Our target is gp38, a tail assembly chaperone from Yersinia, or possibly one domain of it.

Here is its sequence: MKINILDKNGFYVEDHVEGELPTYWTKDLVGNGYYKAQYQEANIDVDTGEWTGGTWVETSGPSLDDLNRAKQQFNDDSIIKKNQMINDASTRISILNDRIEIGEERQDELLEWKLYRIALDDIDISIIPIVWPVIPSR

And here is the 70-residue minibinder we start from: SEEAARLAKELRAAVRRSGGEPTEEIKDLLLQLAAQTEDRFAVELVILDGISKLKDPPSELWQIYADFRQ

In silico complex, binder last:
Amino acid sequence: MKINILDKNGFYVEDHVEGELPTYWTKDLVGNGYYKAQYQEANIDVDTGEWTGGTWVETSGPSLDDLNRAKQQFNDDSIIKKNQMINDASTRISILNDRIEIGEERQDELLEWKLYRIALDDIDISIIPIVWPVIPSR
Amino acid sequence: SEEAARLAKELRAAVRRSGGEPTEEIKDLLLQLAAQTEDRFAVELVILDGISKLKDPPSELWQIYADFRQ
């Protein structure tokens, strides 16, 4: 049985999946996304230490370090995504050029992929939100 | 998405107009962004960035961000 351990004031401490029950706990799992979660307005069973019927409340938000780390991670992920999409387009363009060389009628598809790659190259990842161009259907 | 981009622009303008003070307009825009179902990665950053630019954001706004990440 997975539970969340609470301190005496109802703040989330950690997940608990096995072993003896802690002093204060709840089955109402907090999930993700909180920086300092508190289980407010709960009923506390004094015999078991179980808290029920409460509501999880964010009481803080990210620290400056948390905020900078999240922004850096998003920036890094965006660069990786942009580069991956450009590389995929470049591979597709290379194959399309080969097919045209052997006589296939791919000129319109090649143009669409080239325009897509140019649109990717033009993206300024510092402008939020990033609007990613639509991948060509062919 | 185009709607997320419009909401992001409106949020930036609202934050600028308020001088970084959290207002009901800013809260409403954050809730509208949190309701977006497309481009959730981009929307998350817009919400994070918007709240981070407020001088002293109340935990209520960080609750919106936490709920979005669930």

The site spans a target helix carrying L67, A70, K71 and F74, with loops around Y34, P62 and P129. Every structure and outcome here is computed, so "better" reflects a predicted interface and never a measured affinity.

## Round 1

With S59N + W62L, affinity probably sinks below that of the current lead, our starting design. The binder's W62 lay against the target's E58, G61 and P62, while its S59 only grazed E58. The variant cannot be placed reliably. Losing the broad tryptophan ring is a plausible cause, but the edits come together.

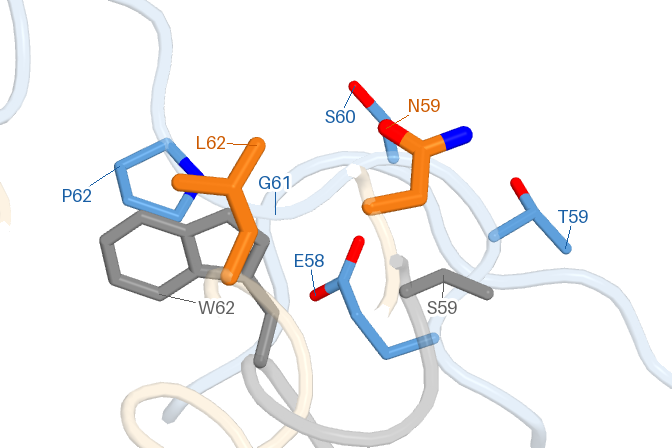
W62L and S59N near the target's E58, G61 and P62, with old side chains gray, new ones orange and target residues blue. The close-ups each come from a single predicted structure, whose polar contacts are dashed; the text follows the consensus of the predictions, so the two can differ.

## Round 2

F41P looks like a better binder in the prediction, and we keep it. Phenylalanine rested on the target's F74 and D77, whereas proline hardly reaches F74. The binder's Q63 also loses a hydrogen bond to the target backbone, so contacts don't explain the gain. Perhaps proline suits this early position in helix 3.

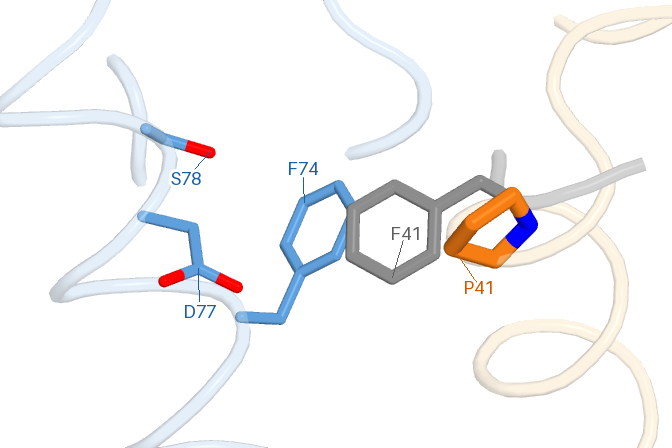
F41P beside the target's F74, D77 and S78.

## Round 3

Carrying L48W, the binder is probably stronger, and this becomes the current lead. In helix 3, leucine touched the target's P62 and L67. Tryptophan keeps both and reaches D66 and A70. Its larger face seems to cover this patch more fully, outweighing losses elsewhere, including the hydrogen bond from the binder's Q63 to the target's Y34.

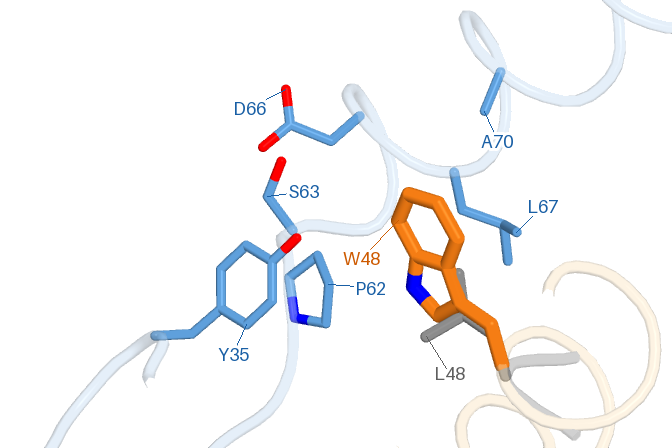
L48W with the target's P62, D66, L67 and A70.

## Round 4

The short version for L45H + R69E: likely much worse binding. The binder's L45 nestled against the target's A70, K71 and F74, and its R69 hydrogen-bonded to the target's Y35. Now no trustworthy pose emerges. A polar ring on a greasy patch could be responsible, as could the charge reversal.

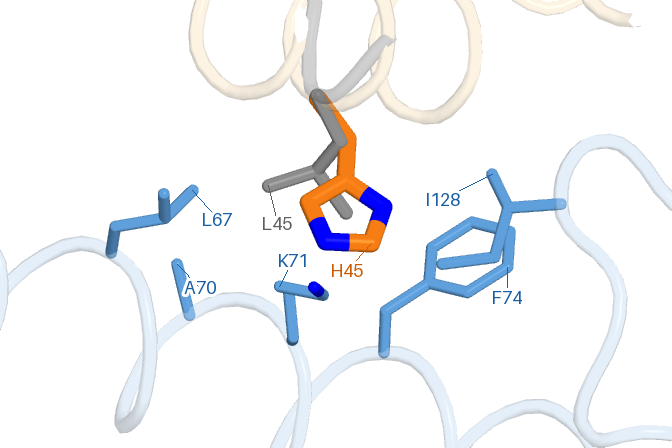
L45H, laid onto the earlier design's pose, near the target's A70, K71 and F74.

## Round 5

The A8F variant's affinity probably falls far below the current lead's. This helix 1 alanine just brushed the target's I128 and P129, and with phenylalanine the binding arrangement becomes uncertain. Presumably there is too little room for a ring.

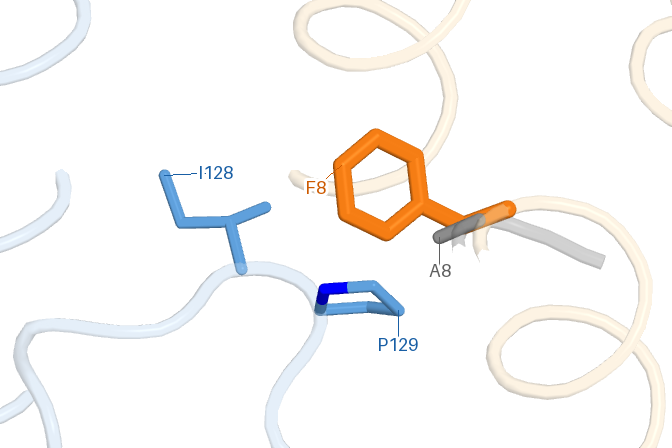
A8F next to the target's I128 and P129.

## Round 6

A4V looks neither better nor worse in the prediction, so the current lead stands. Valine settles against the target's P129, which alanine only skimmed, while the binder's W62 loses touch with the target's E58. The extra contact brings no apparent net benefit.

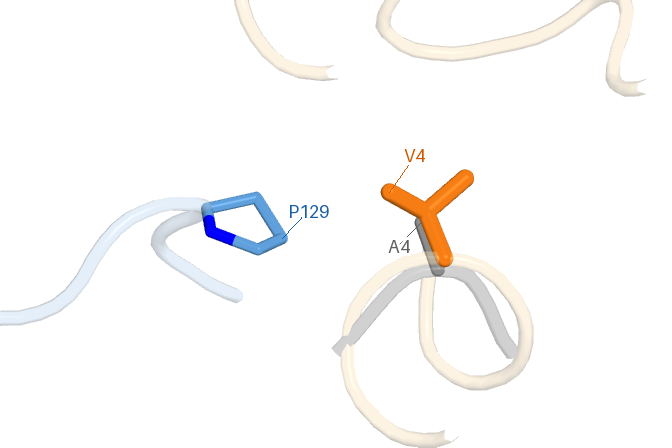
A4V beside the target's P129.

## Round 7

Carrying T37P + Y65L, the binder is probably stronger, and both edits go forward. Binder position 37, in a loop, makes no lasting target contact either way, and leucine at 65 leans on the target's P62 as tyrosine did.

Elsewhere in the binder, A66 now meets the target's Y34, Q63 hydrogen-bonds to that tyrosine, and Q70 bonds to the target backbone at N32. Helix 4 may be seated better, though we can't credit either edit alone.

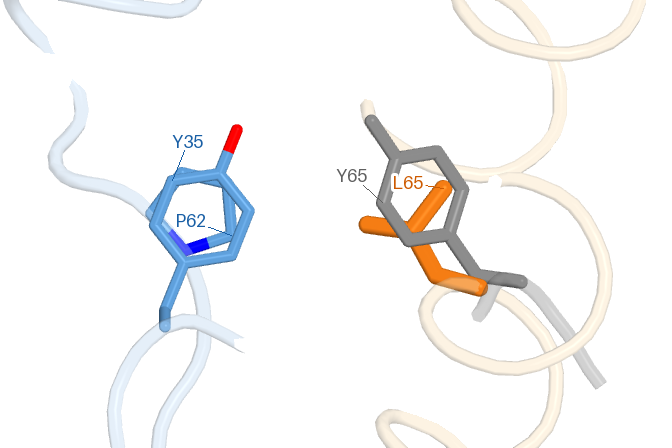
Y65L with the target's Y35 and P62.

## Round 8

For A4T + D56G, the short version is likely worse binding. Threonine makes fuller contact with the target's P129 than alanine did, and binder loop position 56 has no stable target partner before or after. The contacts leave this drop unexplained.

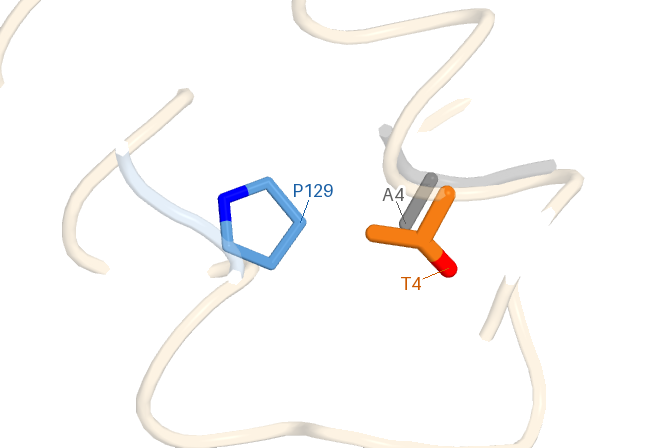
A4T beside the target's P129.

## Round 9

With L45G + S52N, affinity probably sinks far below the current lead's. Glycine gives up leucine's hold on the target's A70, K71 and F74, while binder position 52 stays marginal, near the target's L67. The pose shifts, and the binder's R12 loses its hydrogen bond to the target's I128 backbone. I suspect the missing leucine, but it isn't tested alone.

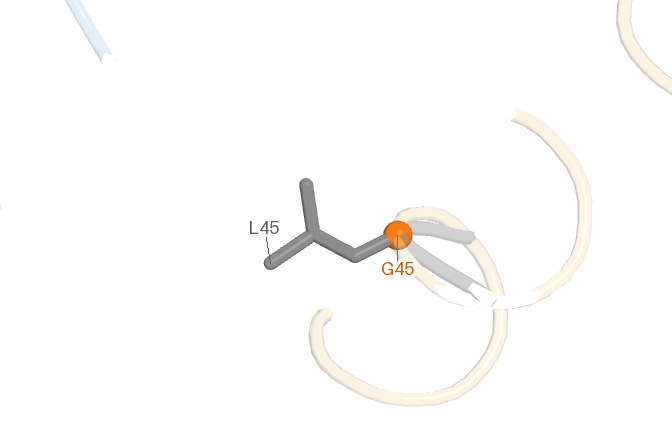
L45G, with the old binder laid onto the new pose and no target residue close enough to draw.

## Round 10

S59L is predicted to make a worse binder. In helix 4, serine lightly touched the target's V57, E58 and T59. Leucine presses against that threonine, and the binder's W62 loses contact with the target's E58. Added bulk here may disturb the neighboring tryptophan.

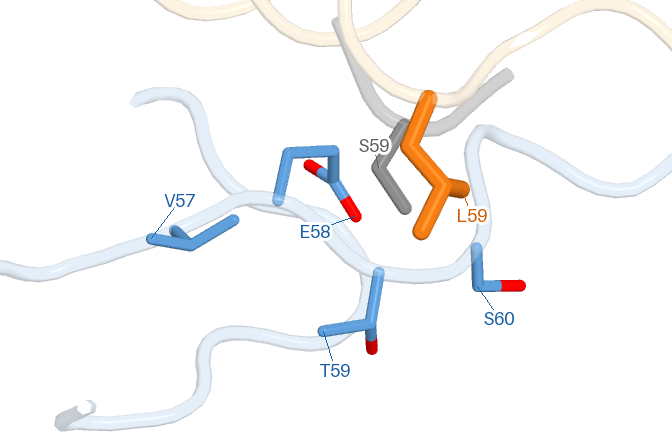
S59L near the target's V57, E58 and T59.

## Round 11

Carrying R12K + S59P, the binder is probably weaker. Its R12 donated a hydrogen bond to the target's I128 backbone, and lysine, equally charged but shorter, finds no steady partner. Proline at 59 makes the same faint contacts as serine, and the binder's Q63 loses its bond to the target's Y34. Either edit could contribute.

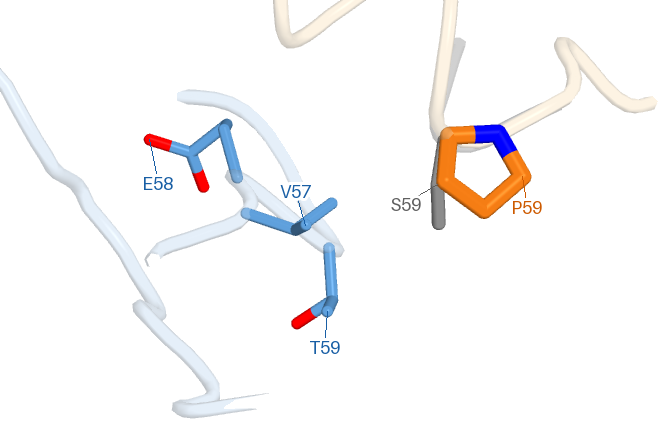
S59P near the target's V57, E58 and T59.

## Round 12

The verdict on R12W + P41I: likely much worse binding. Tryptophan loses arginine's hydrogen bond to the target's I128 backbone and gains nothing lasting. Isoleucine engages the target's F74 more than proline did, but recall that less contact at 41 accompanied a predicted gain in round 2. Both edits may give up something useful.

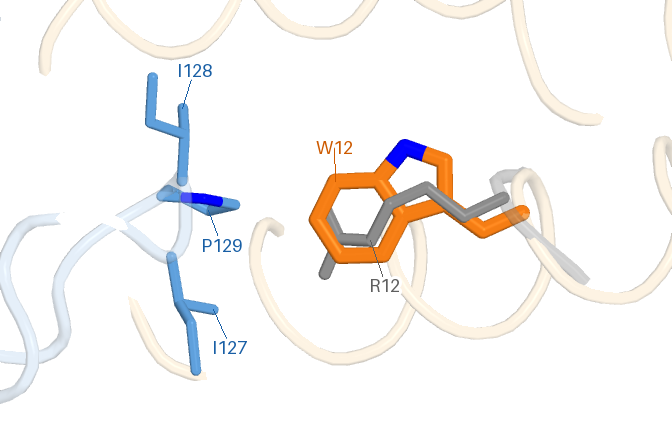
R12W beside the target's I127, I128 and P129.

## Round 13

The A42L variant's affinity probably drops far below the current lead's. Leucine meets the same target residues as alanine, F74 and P129. Some contacts appear elsewhere, but the binder's E2 leaves the target's V131, and its V46 leaves the target's I128. My reading is that the bigger side chain wedges a snug junction apart.

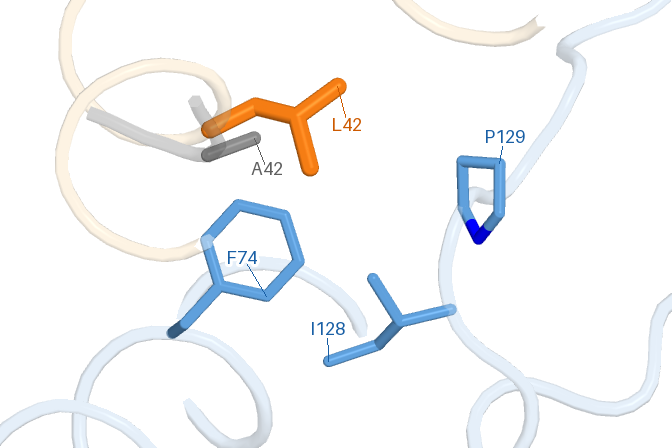
A42L with the target's F74, I128 and P129.

## Round 14

D49V looks like a worse binder in the model. The helix 3 aspartate formed a salt bridge with the target's K71, while valine only grazes that lysine and L67. New binder contacts with the target's P129 apparently can't replace the charge pairing.

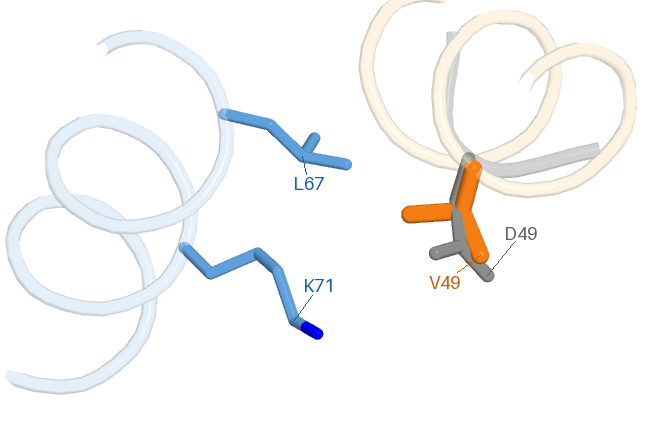
D49V near the target's L67 and K71.

## Round 15

Carrying L45F, the binder is probably much weaker. Phenylalanine keeps the target's F74 and reaches I128, but abandons A70 and K71. The binder's A42 also comes away from the target's F74 and P129. Both side chains are hydrophobic, so leucine's shape seems to matter.

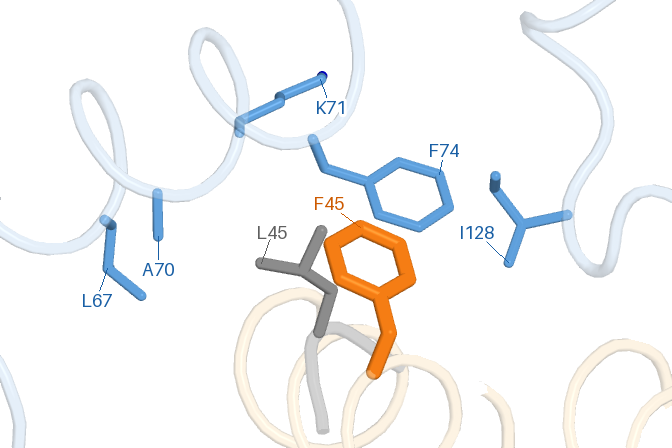
L45F among the target's A70, K71, F74 and I128.

## Round 16

The short version for A4P: likely better binding, and we keep it. Like alanine, proline only skims the target's P129, and the binder's Q70 loses its hydrogen bond to the target's N32 backbone. Contacts offer no explanation, though proline might help shape the start of helix 1.

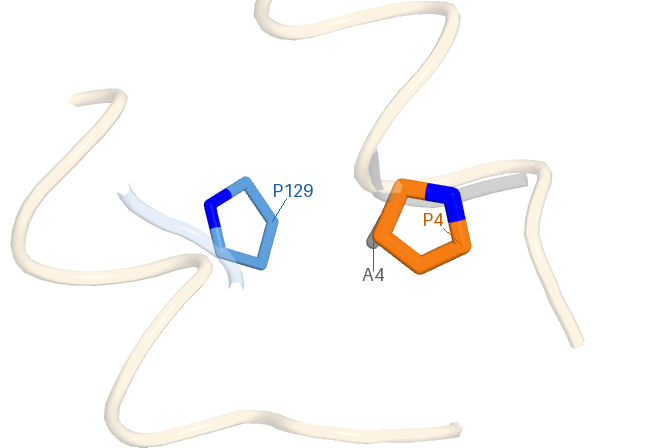
A4P beside the target's P129.

## What this target wants

The best design carries A4P + T37P + F41P + L48W + Y65L. It is predicted to bind far better than the start, with a confidently modelled interface.

Here is its sequence: SEEPARLAKELRAAVRRSGGEPTEEIKDLLLQLAAQPEDRPAVELVIWDGISKLKDPPSELWQILADFRQ

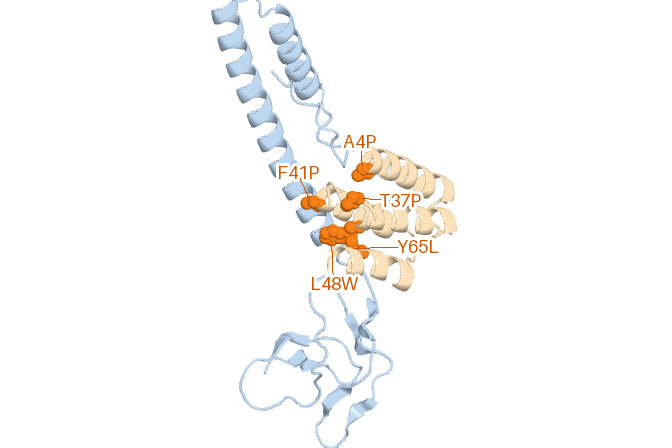
The final complex, with the target pale blue, the binder pale orange and side chains that differ from the start as orange spheres.

The predictions favor a closely fitted helix 3. That means leucine at binder position 45 against the target's A70, K71 and F74, tryptophan at 48 over the target's P62 and L67, and aspartate at 49 paired with the target's K71. Near the target's P129, they favor small alanines at binder positions 8 and 42.

Around that core, they support keeping the binder's R12 bonded to the target's I128 backbone, its W62 along the target's E58 to P62, and its Q63 bonded to the target's Y34. That evidence is softer, since 12 and 62 change only in paired edits and 63 is never edited. Proline is favored at binder positions 4 and 41, despite making little contact.

What the predictions discourage is bulk at binder positions 8, 42 and 59, an aromatic ring in place of L45, and losing the charge at 49. On this target, extra contact seems to pay only where there is room for it.